Substitutions in a minibinder against the anti-sigma F factor antagonist

The starting design was a helical minibinder of 73 residues, directed at the anti-sigma F factor antagonist from Eubacteriales. All structures and binding effects described here were predicted by computation, and none was measured.

Target sequence: MNLEKKIERLTLFLRLDGELDMHTSDLVRQAIDIEIEKRGIRTVILNLQNVQFIDSSGLGVILGRYKKLLSLGGKLKITNVPPNVYKIMELSGLPKIINFYDDETHAYEEGRRA

Starting design: MDRVDIIASLLAYFFSSEDDDDDEFYERLFLRLVGGDGGLIERVVRRPLRRLRGSRRRRRRFRRVYRRARRRL

Folding the sequences together gives this model.
């Protein structure tokens, strides 16, 4: 699992590359939590373009970070979800809870509305 | 992987991994994940209990949250 971080103002763009499962979910959790703690990040845009596989551990990490951000008055947004990954996320019901966007630009621009 | 397996695994993950007392959030999460599918609810509840068998406290919490969520359906 490789992670790319980009910070724009108080928004973290986190781009994942690989499989999101029990072996990698803690890495994603830590990557988000450190930016919340050290930089006061409250909006996270999670880009899944290069994610090949997700299981229940990956779903749990995403939802757990959603809950953490929500409790701080923040947001978690998901972008660029490949069809095979989206099918699993849809079966779990996650799109009913977390907002999905086609790309990072749409996710970032939507979040700037009052 | 079917919907029952995914939802049950996700719930078991939360009740074994997230250590907080925000039962209200988990009640709402449960309701959103099952969506009013009565057959899904009954099939989902048993699998997380099996995965939480090492902790009586976590099983009691899961049952409490499940009962509260079920009453709202």
């Amino acid at each position: 699992m490789n992670l790319e971080k980009k910070i724009e103002r108080l928004t973290l763009f986190l781009r994942l590359d690989g499989e999101l499962d029990m072996h990698t979910s803690d890495l994603v959790r830590q990557a988000i939590d450190i930016e919340i703690e050290k930089r006061g990040i409250r909006t996270v845009i999670l880009n899944l373009q290069n994610v090949q596989f997700i299981d229940s551990s990956g779903l749990g990490v995403i939802l757990g970070r959603y809950k953490k951000l929500l409790s701080l008055g923040g947001k978690l947004k998901i972008t660029n979800v490949p069809p095979n990954v989206y099918k699993i996320m849809e079966l779990s019901g996650l799109p009913k809870i977390i907002n999905f966007y086609d790309d990072e630009t749409h996710a970032y621009e939507e979040g700037r509305r009052a | 992987m079917d919907r029952v397996d995914i939802i049950a695994s996700l719930l078991a993950y939360f009740f074994s991994s997230e250590d907080d007392d925000d039962d209200e959030f988990y009640e709402r999460l449960f309701l959103r994940l099952v969506g009013g599918d009565g057959g899904l609810i009954e099939r989902v509840v048993r699998r997380p209990l099996r995965r939480l068998r090492g902790s009586r406290r976590r099983r009691r919490r899961f049952r409490r949250v499940y009962r509260r969520a079920r009453r709202r359906l």

The binder lay with its first two helices against a mostly helical face of the target. On its first helix, I6 rested on target L91 and S92, L10 on target L59, Y13 on target G60, and F14 on target G60, L63 and G64. The binder's loop residues D20 and D22 formed salt bridges with target K67, which also met F25 and Y26 of the binder's second helix. Further along that helix, L29 touched target L63, L33 covered target G93, and R32 lay against target I97 while hydrogen bonding to the backbone of target K96. Binder R3 placed its positive charge near that same lysine.

Each step was compared with the reference, meaning the best design up to that point.

Step 1. Carrying S9R+F14G, the modelled complex appeared less stable than the reference, and the pair was dropped. Binder S9 had only grazed target S56, whereas F14 had covered target G60, L63 and G64. The variant could not be placed reliably on the target. Glycine removes the aromatic surface and tends to loosen a helix, while arginine adds bulk and charge, so either change could have been responsible.

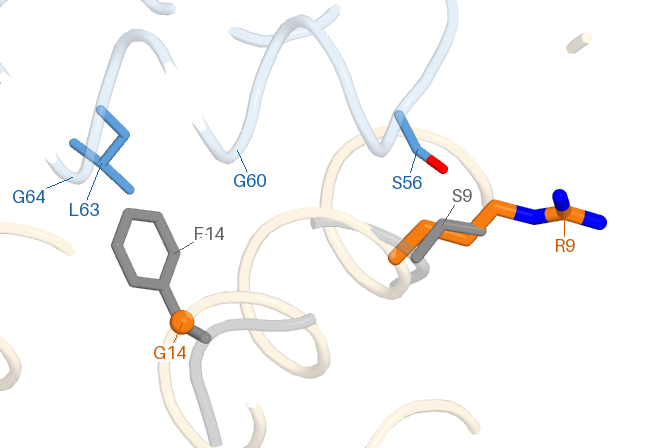
Binder S9R+F14G is shown near target S56, G60, L63 and G64, with old side chains in gray, new ones in orange and target residues in blue. Here and below, any dashes link polar atoms that lie close in one sampled model; the discussion ignores those that don't recur across predictions.

Step 2. Adding S9Y alone was predicted to weaken binding, so the reference stood. Although the serine had scarcely reached target S56, tyrosine in its place left the binder without a well-defined pose. A position that makes little contact may still have no room for a large ring.

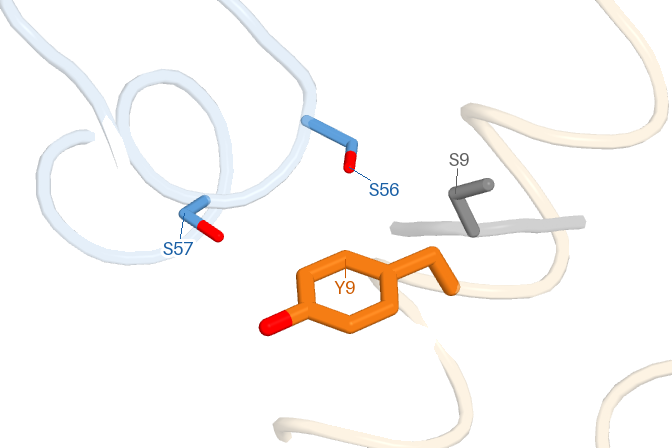
Binder S9Y is shown beside target S56 and S57.

Step 3. Predicted binding after S9T+E18T was worse than that of the reference, and neither was kept. Binder S9 had skimmed target S56, and the loop residue E18 had skimmed target G64 and R65. Again no dependable pose emerged. Even the extra methyl group of threonine may have been too much at position 9, though the loop change could also have mattered.

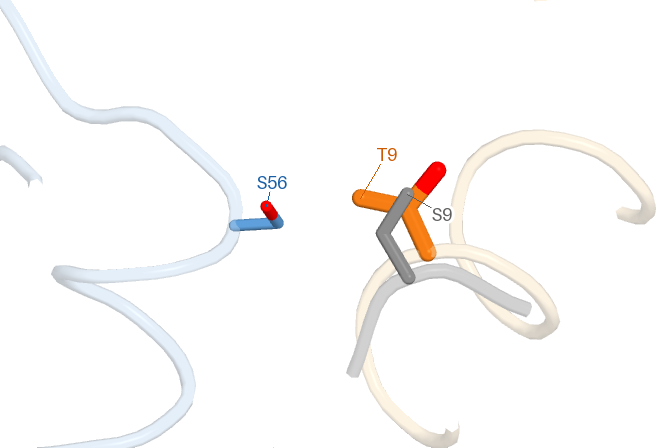
Binder S9T is shown next to target S56.

Step 4. Computed affinity after I6V+L29V stood about level with that of the reference, which was retained. Binder V6 met target L91 and S92 as isoleucine had, and V29 kept target L63 while adding I97. Elsewhere, binder R3, I7 and Y13 gained contact with target L91, S92 and S57, respectively, but binder F14 left target G60. The shorter hydrophobic side chains seemed to redistribute the packing without a net benefit.

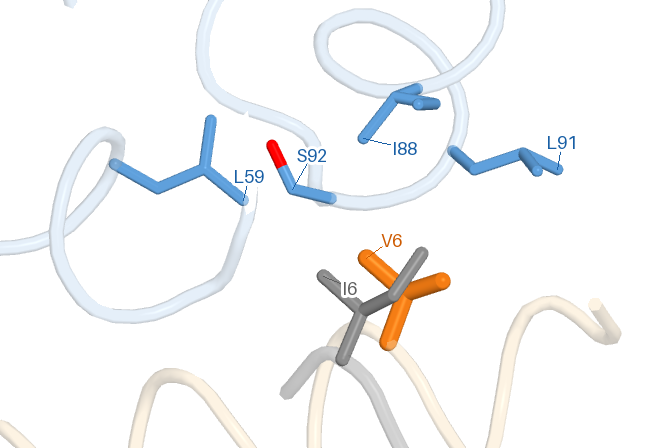
Binder I6V is shown among target L59, I88, L91 and S92.

Step 5. With Y13T+S17Q, the modelled complex appeared more stable, and this variant became the reference. Binder Y13 had rested on target G60, whereas T13 sat against target S56 and hydrogen bonded to it. Binder S17 had lacked a steady partner, and Q17 just reached target S57, G60 and V61. In addition, binder I7 gained target S92 and binder F25 gained target L70, while F14 lost its contact with G60. A short hydroxyl side chain plausibly suited this serine-bearing edge of the site, but the two substitutions were not tested separately.

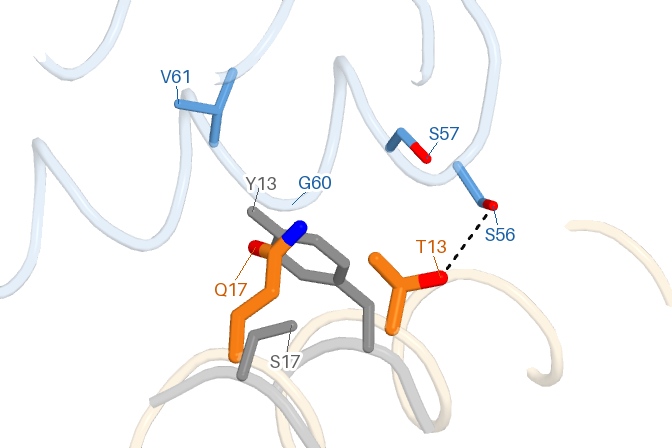
Binder Y13T+S17Q is shown with target S56, S57, G60 and V61.

Step 6. Adding I6V by itself was predicted to tighten binding, and it was carried forward. The side chain, on the first helix, touched target L91 and S92 both before and after, so the contacts did not explain the gain. Valine keeps the branched beta carbon of isoleucine with less bulk and may have fitted more easily. The tie in step 4 had involved both a second substitution and a different reference.

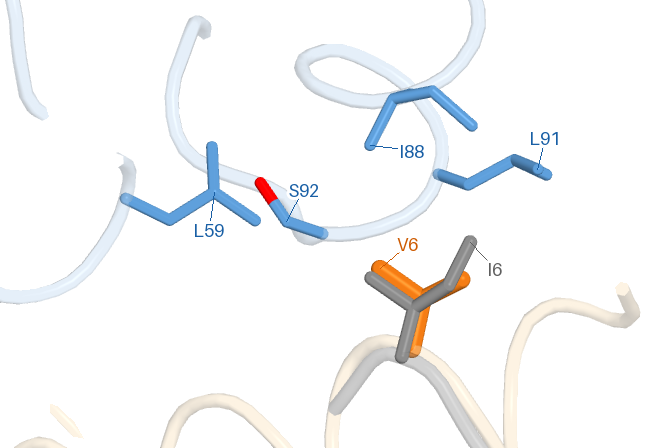
Binder I6V is shown facing target L59, I88, L91 and S92.

Step 7. Predicted binding after V6F was far worse than that of the reference, and valine stayed. Where V6 had nestled against target L91 and S92, phenylalanine yielded no trustworthy arrangement of the complex. The rigid ring was probably too large for the space between the binder's first helix and the target.

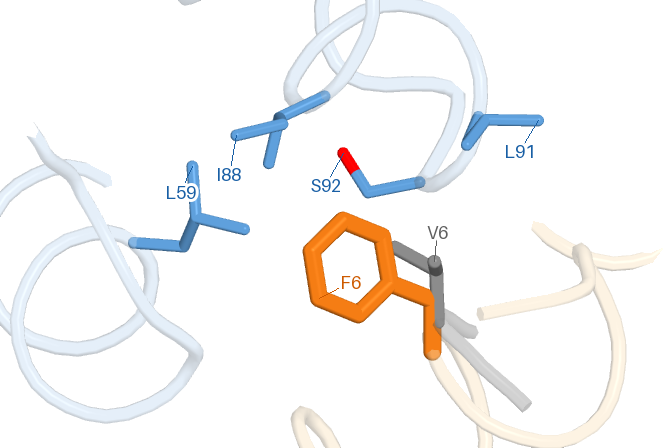
Binder V6F is shown with target L59, I88, L91 and S92.

Step 8. Computed affinity after M1P+L29V stood above that of the reference, and both were adopted. At the binder's amino terminus, M1 had leaned on target L91, while P1 lay on target I88. On the second helix, V29 again kept target L63 and added I97. Binder L10 meanwhile exchanged target L63 for L94. Compact nonpolar side chains may have seated the binder better on this hydrophobic surface, although neither substitution could be credited alone.

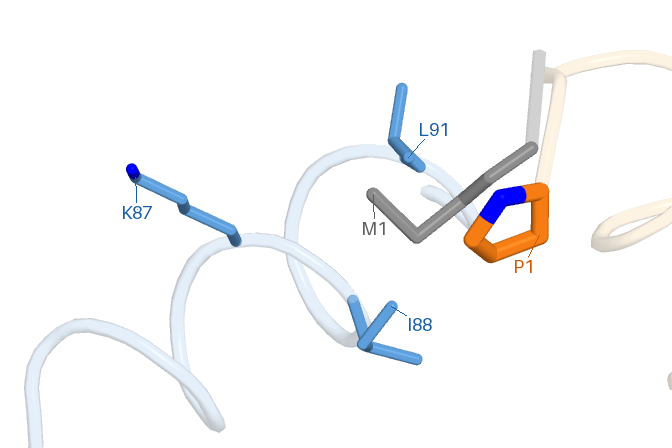
Binder M1P is shown near target K87, I88 and L91.

Step 9. Carrying E18Y+R32Y, the modelled complex appeared much less stable than the reference, and the pair was discarded. Binder E18 had lightly brushed target G64, R65 and K67, and Y18 settled on G64. Binder Y32 retained contact with target I97 but lacked the arginine's hydrogen bond to the backbone of target K96. The cost may have come from losing that bond, from removing a negative charge near target R65 and K67, or from both.

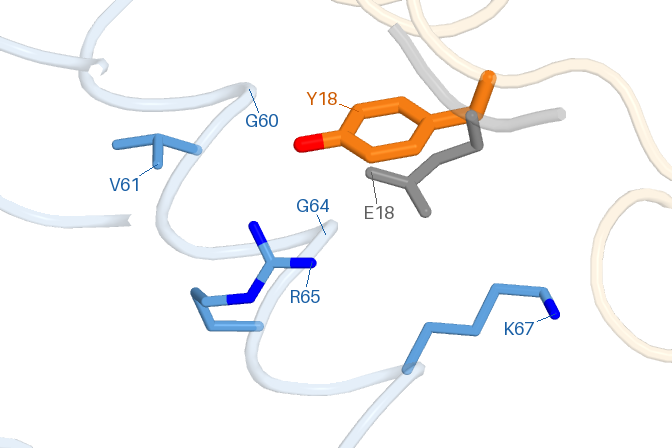
Binder E18Y is shown with target G60, V61, G64, R65 and K67.

Step 10. Adding L10S+L33N was expected to make binding much weaker, and the reference was unchanged. Binder L10 had lain against target L59 and L94, and binder L33 against target G93 and I97. With both made polar, the variant had no clear placement. Each contacting helix had lost a leucine, and serine and asparagine were presumably poor partners for a nonpolar surface.

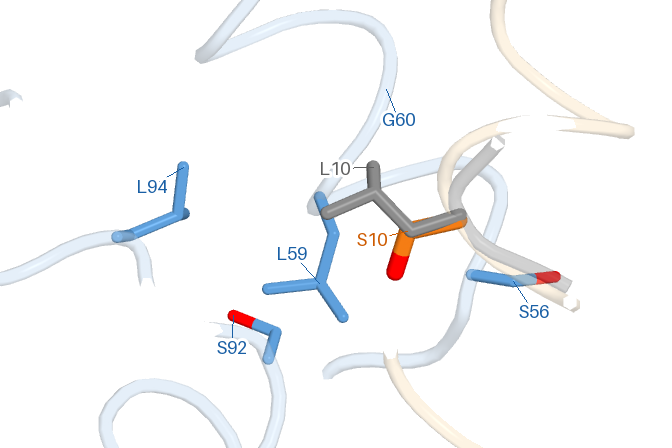
Binder L10S is shown among target S56, L59, G60, S92 and L94.

Step 11. Predicted binding after V6L was far worse than that of the reference, so it was rejected. Leucine kept target L91 and S92 and also reached S56, L59 and I88. Binder T13 and F14 gained target G60 and K67, respectively, and binder E18 formed a salt bridge with target R65. However, binder L10 lost target L94, and T13 lost both its packing and its hydrogen bond with target S56. Leucine, longer than valine and branched further out than isoleucine, apparently shifted the first helix in a way that the new contacts did not repay.

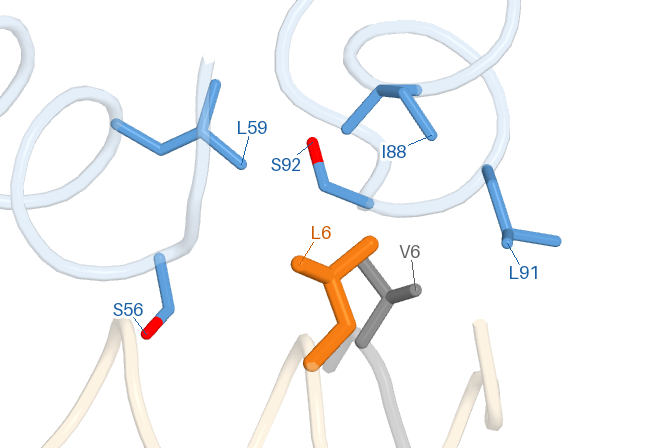
Binder V6L is shown with target S56, L59, I88, L91 and S92.

Step 12. Computed affinity after D2T+V34T stood above that of the reference, and the variant took its place. Neither binder position 2, near the amino terminus, nor position 34, on the second helix, touched the target consistently before or after. The contacts therefore offered no explanation, though an effect on the binder's own fold or charge was possible.

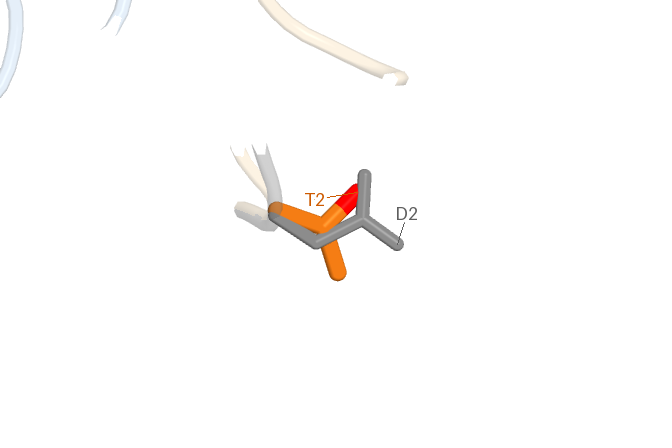
Binder D2T is shown with no target residue near enough to be drawn.

Step 13. With I7Q, the modelled complex appeared less stable than the reference, and isoleucine was retained. On the first helix, I7 had rested on target S92. Glutamine kept this contact and hydrogen bonded to the backbone of target L91 and S92. Binder R3 also gained a salt bridge with target E90 and hydrogen bonds to the backbone of E90 and L91. Polar groups must shed water to form such bonds, and that cost, together with the lost hydrophobic surface, may have outweighed them.

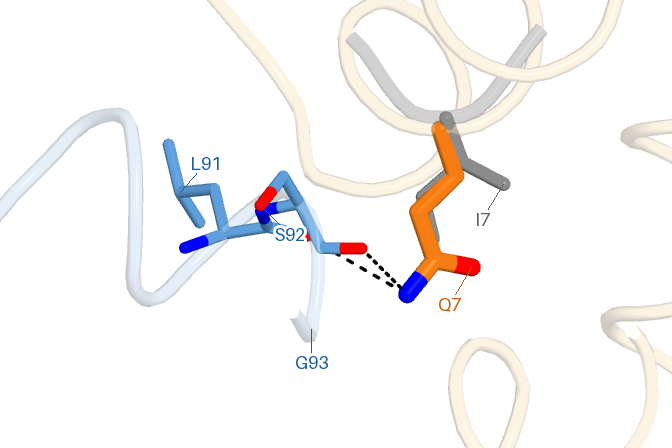
Binder I7Q is shown beside target L91, S92 and G93.

Step 14. Adding R3Q+I7Q was predicted to weaken binding, and neither was carried forward. Binder Q3 removed the positive charge near target K96 but only grazed target L91, against which arginine had packed. Binder Q7 stayed on target S92 and hydrogen bonded to its backbone, while binder D22 gained a salt bridge with target K67. Any relief of repulsion seemed too small to offset the reduced packing and a polar residue at position 7.

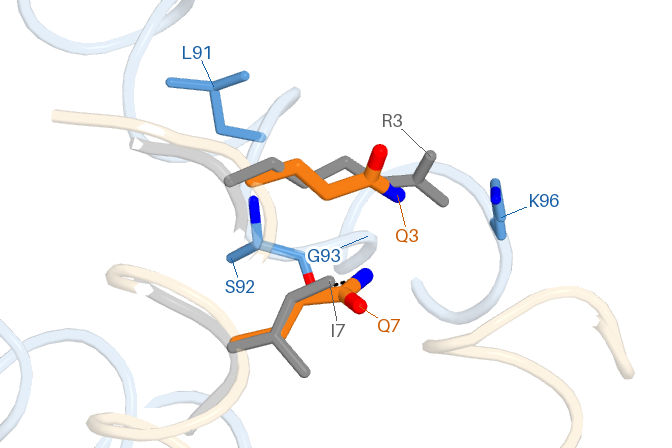
Binder R3Q+I7Q is shown with target L91, S92, G93 and K96.

Step 15. Predicted binding after Y26F was far worse than that of the reference, so tyrosine remained. Binder Y26, on the second helix, had lain against target K67, whereas F26 made no lasting contact, and binder V29 lost target I97 as well. Since only a hydroxyl group was removed, that group probably helped to position the ring and its helix, although no hydrogen bond from it to the target was identified.

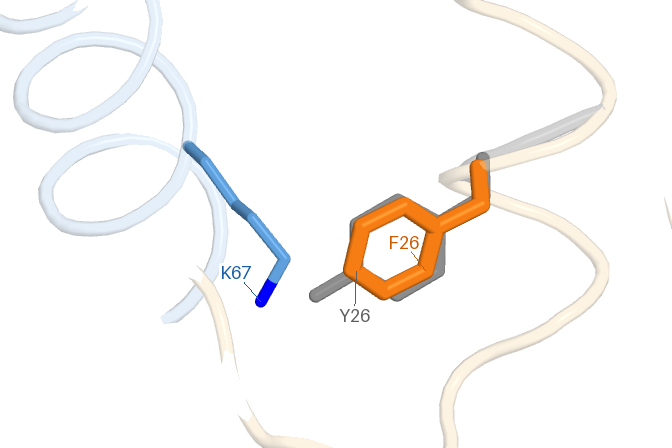
Binder Y26F is shown next to target K67.

Step 16. Computed affinity after I7L+L33D fell far below that of the reference, and the pair was set aside. Binder I7 had touched target S92, and binder L33 had covered target G93, L94 and I97. The variant could not be positioned with confidence. A carboxylate facing that nonpolar patch was a likely cause, consistent with step 10, but the altered branching at position 7 may have contributed.

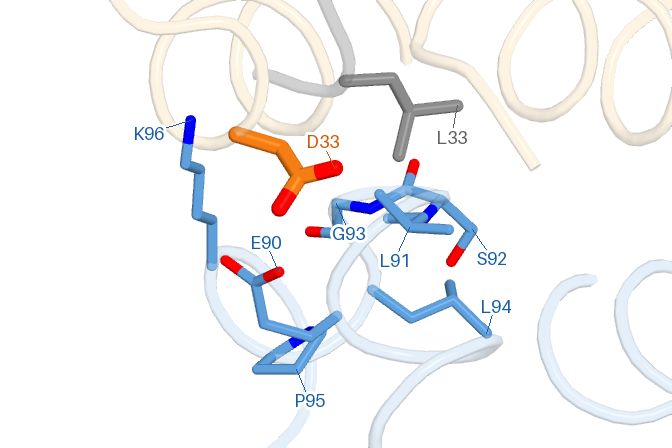
Binder L33D is shown near target residues E90 to K96, with the variant laid onto the earlier design's pose.

Step 17. Carrying I7Q+V65I, the modelled complex appeared much less stable, and the reference was kept. Binder Q7 preserved the isoleucine's contact with target S92 and hydrogen bonded to the backbone of target L91. Position 65, on the binder's fourth helix, had no steady target partner with either side chain. Binder E18 and D22 gained salt bridges with target R29 and K67, respectively, while binder F14 lost target G64. The direction matched the other I7Q variants, but the contacts did not clearly account for the larger loss.

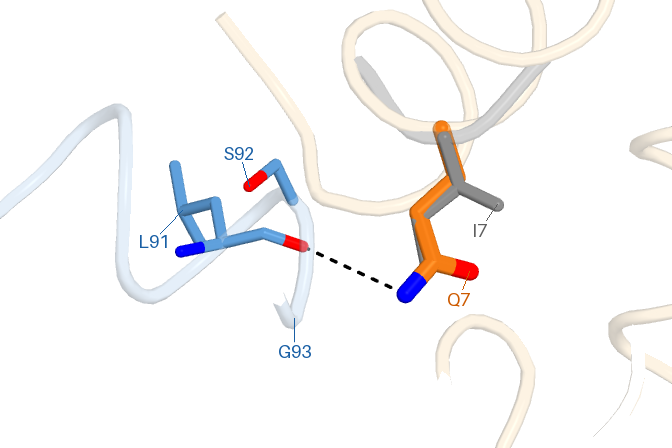
Binder I7Q is shown with target L91, S92 and G93.

The best design overall was the one reached in step 12. It carried M1P+D2T+I6V+Y13T+S17Q+L29V+V34T, had a confidently modelled interface, and was predicted to bind far better than the starting design.

Final design: PTRVDVIASLLATFFSQEDDDDDEFYERVFLRLTGGDGGLIERVVRRPLRRLRGSRRRRRRFRRVYRRARRRL

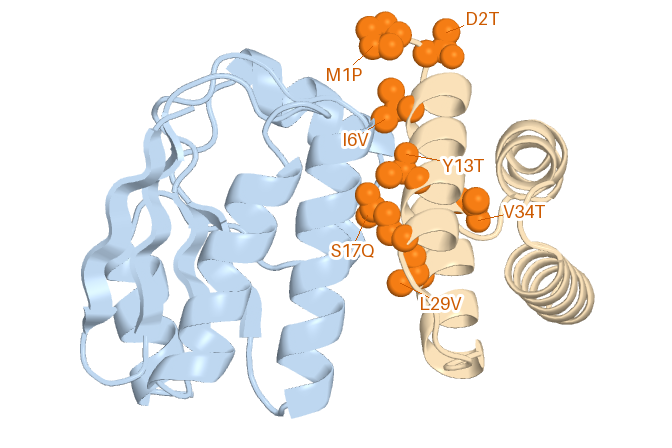
The whole final complex is shown with the target in pale blue, the binder in pale orange and the side chains that differ from the start as orange spheres.

The predictions favored a closely fitted, largely nonpolar pair of helices. On the binder's first helix, position 6 did best with valine against target L91 and S92, while I7 met target S92, L10 met target L59 and L94, and F14 covered target L63 and G64. On the second, V29 spanned target L63 and I97, R32 also met I97, and L33 covered target G93, L94 and I97.

Around this core, the favored design placed P1 on target I88 and offered the hydroxyl of T13 to target S56. It surrounded target K67 with the acidic D20 and the rings of F25 and Y26, with tyrosine strongly preferred to phenylalanine at position 26. Support for P1, L10, T13, F14, V29, R32 and L33 came from paired substitutions and was therefore less certain, and D20 and F25 were never varied.

The predictions argued against leucine or phenylalanine at binder position 6, glutamine at 7 and enlargement of S9, and against variants that stripped the hydrophobic side chains from 10, 14 or 33. Extra hydrogen bonds, salt bridges or packing did not by themselves improve predicted binding, which appeared to depend more on side chains of suitable size and polarity in the core.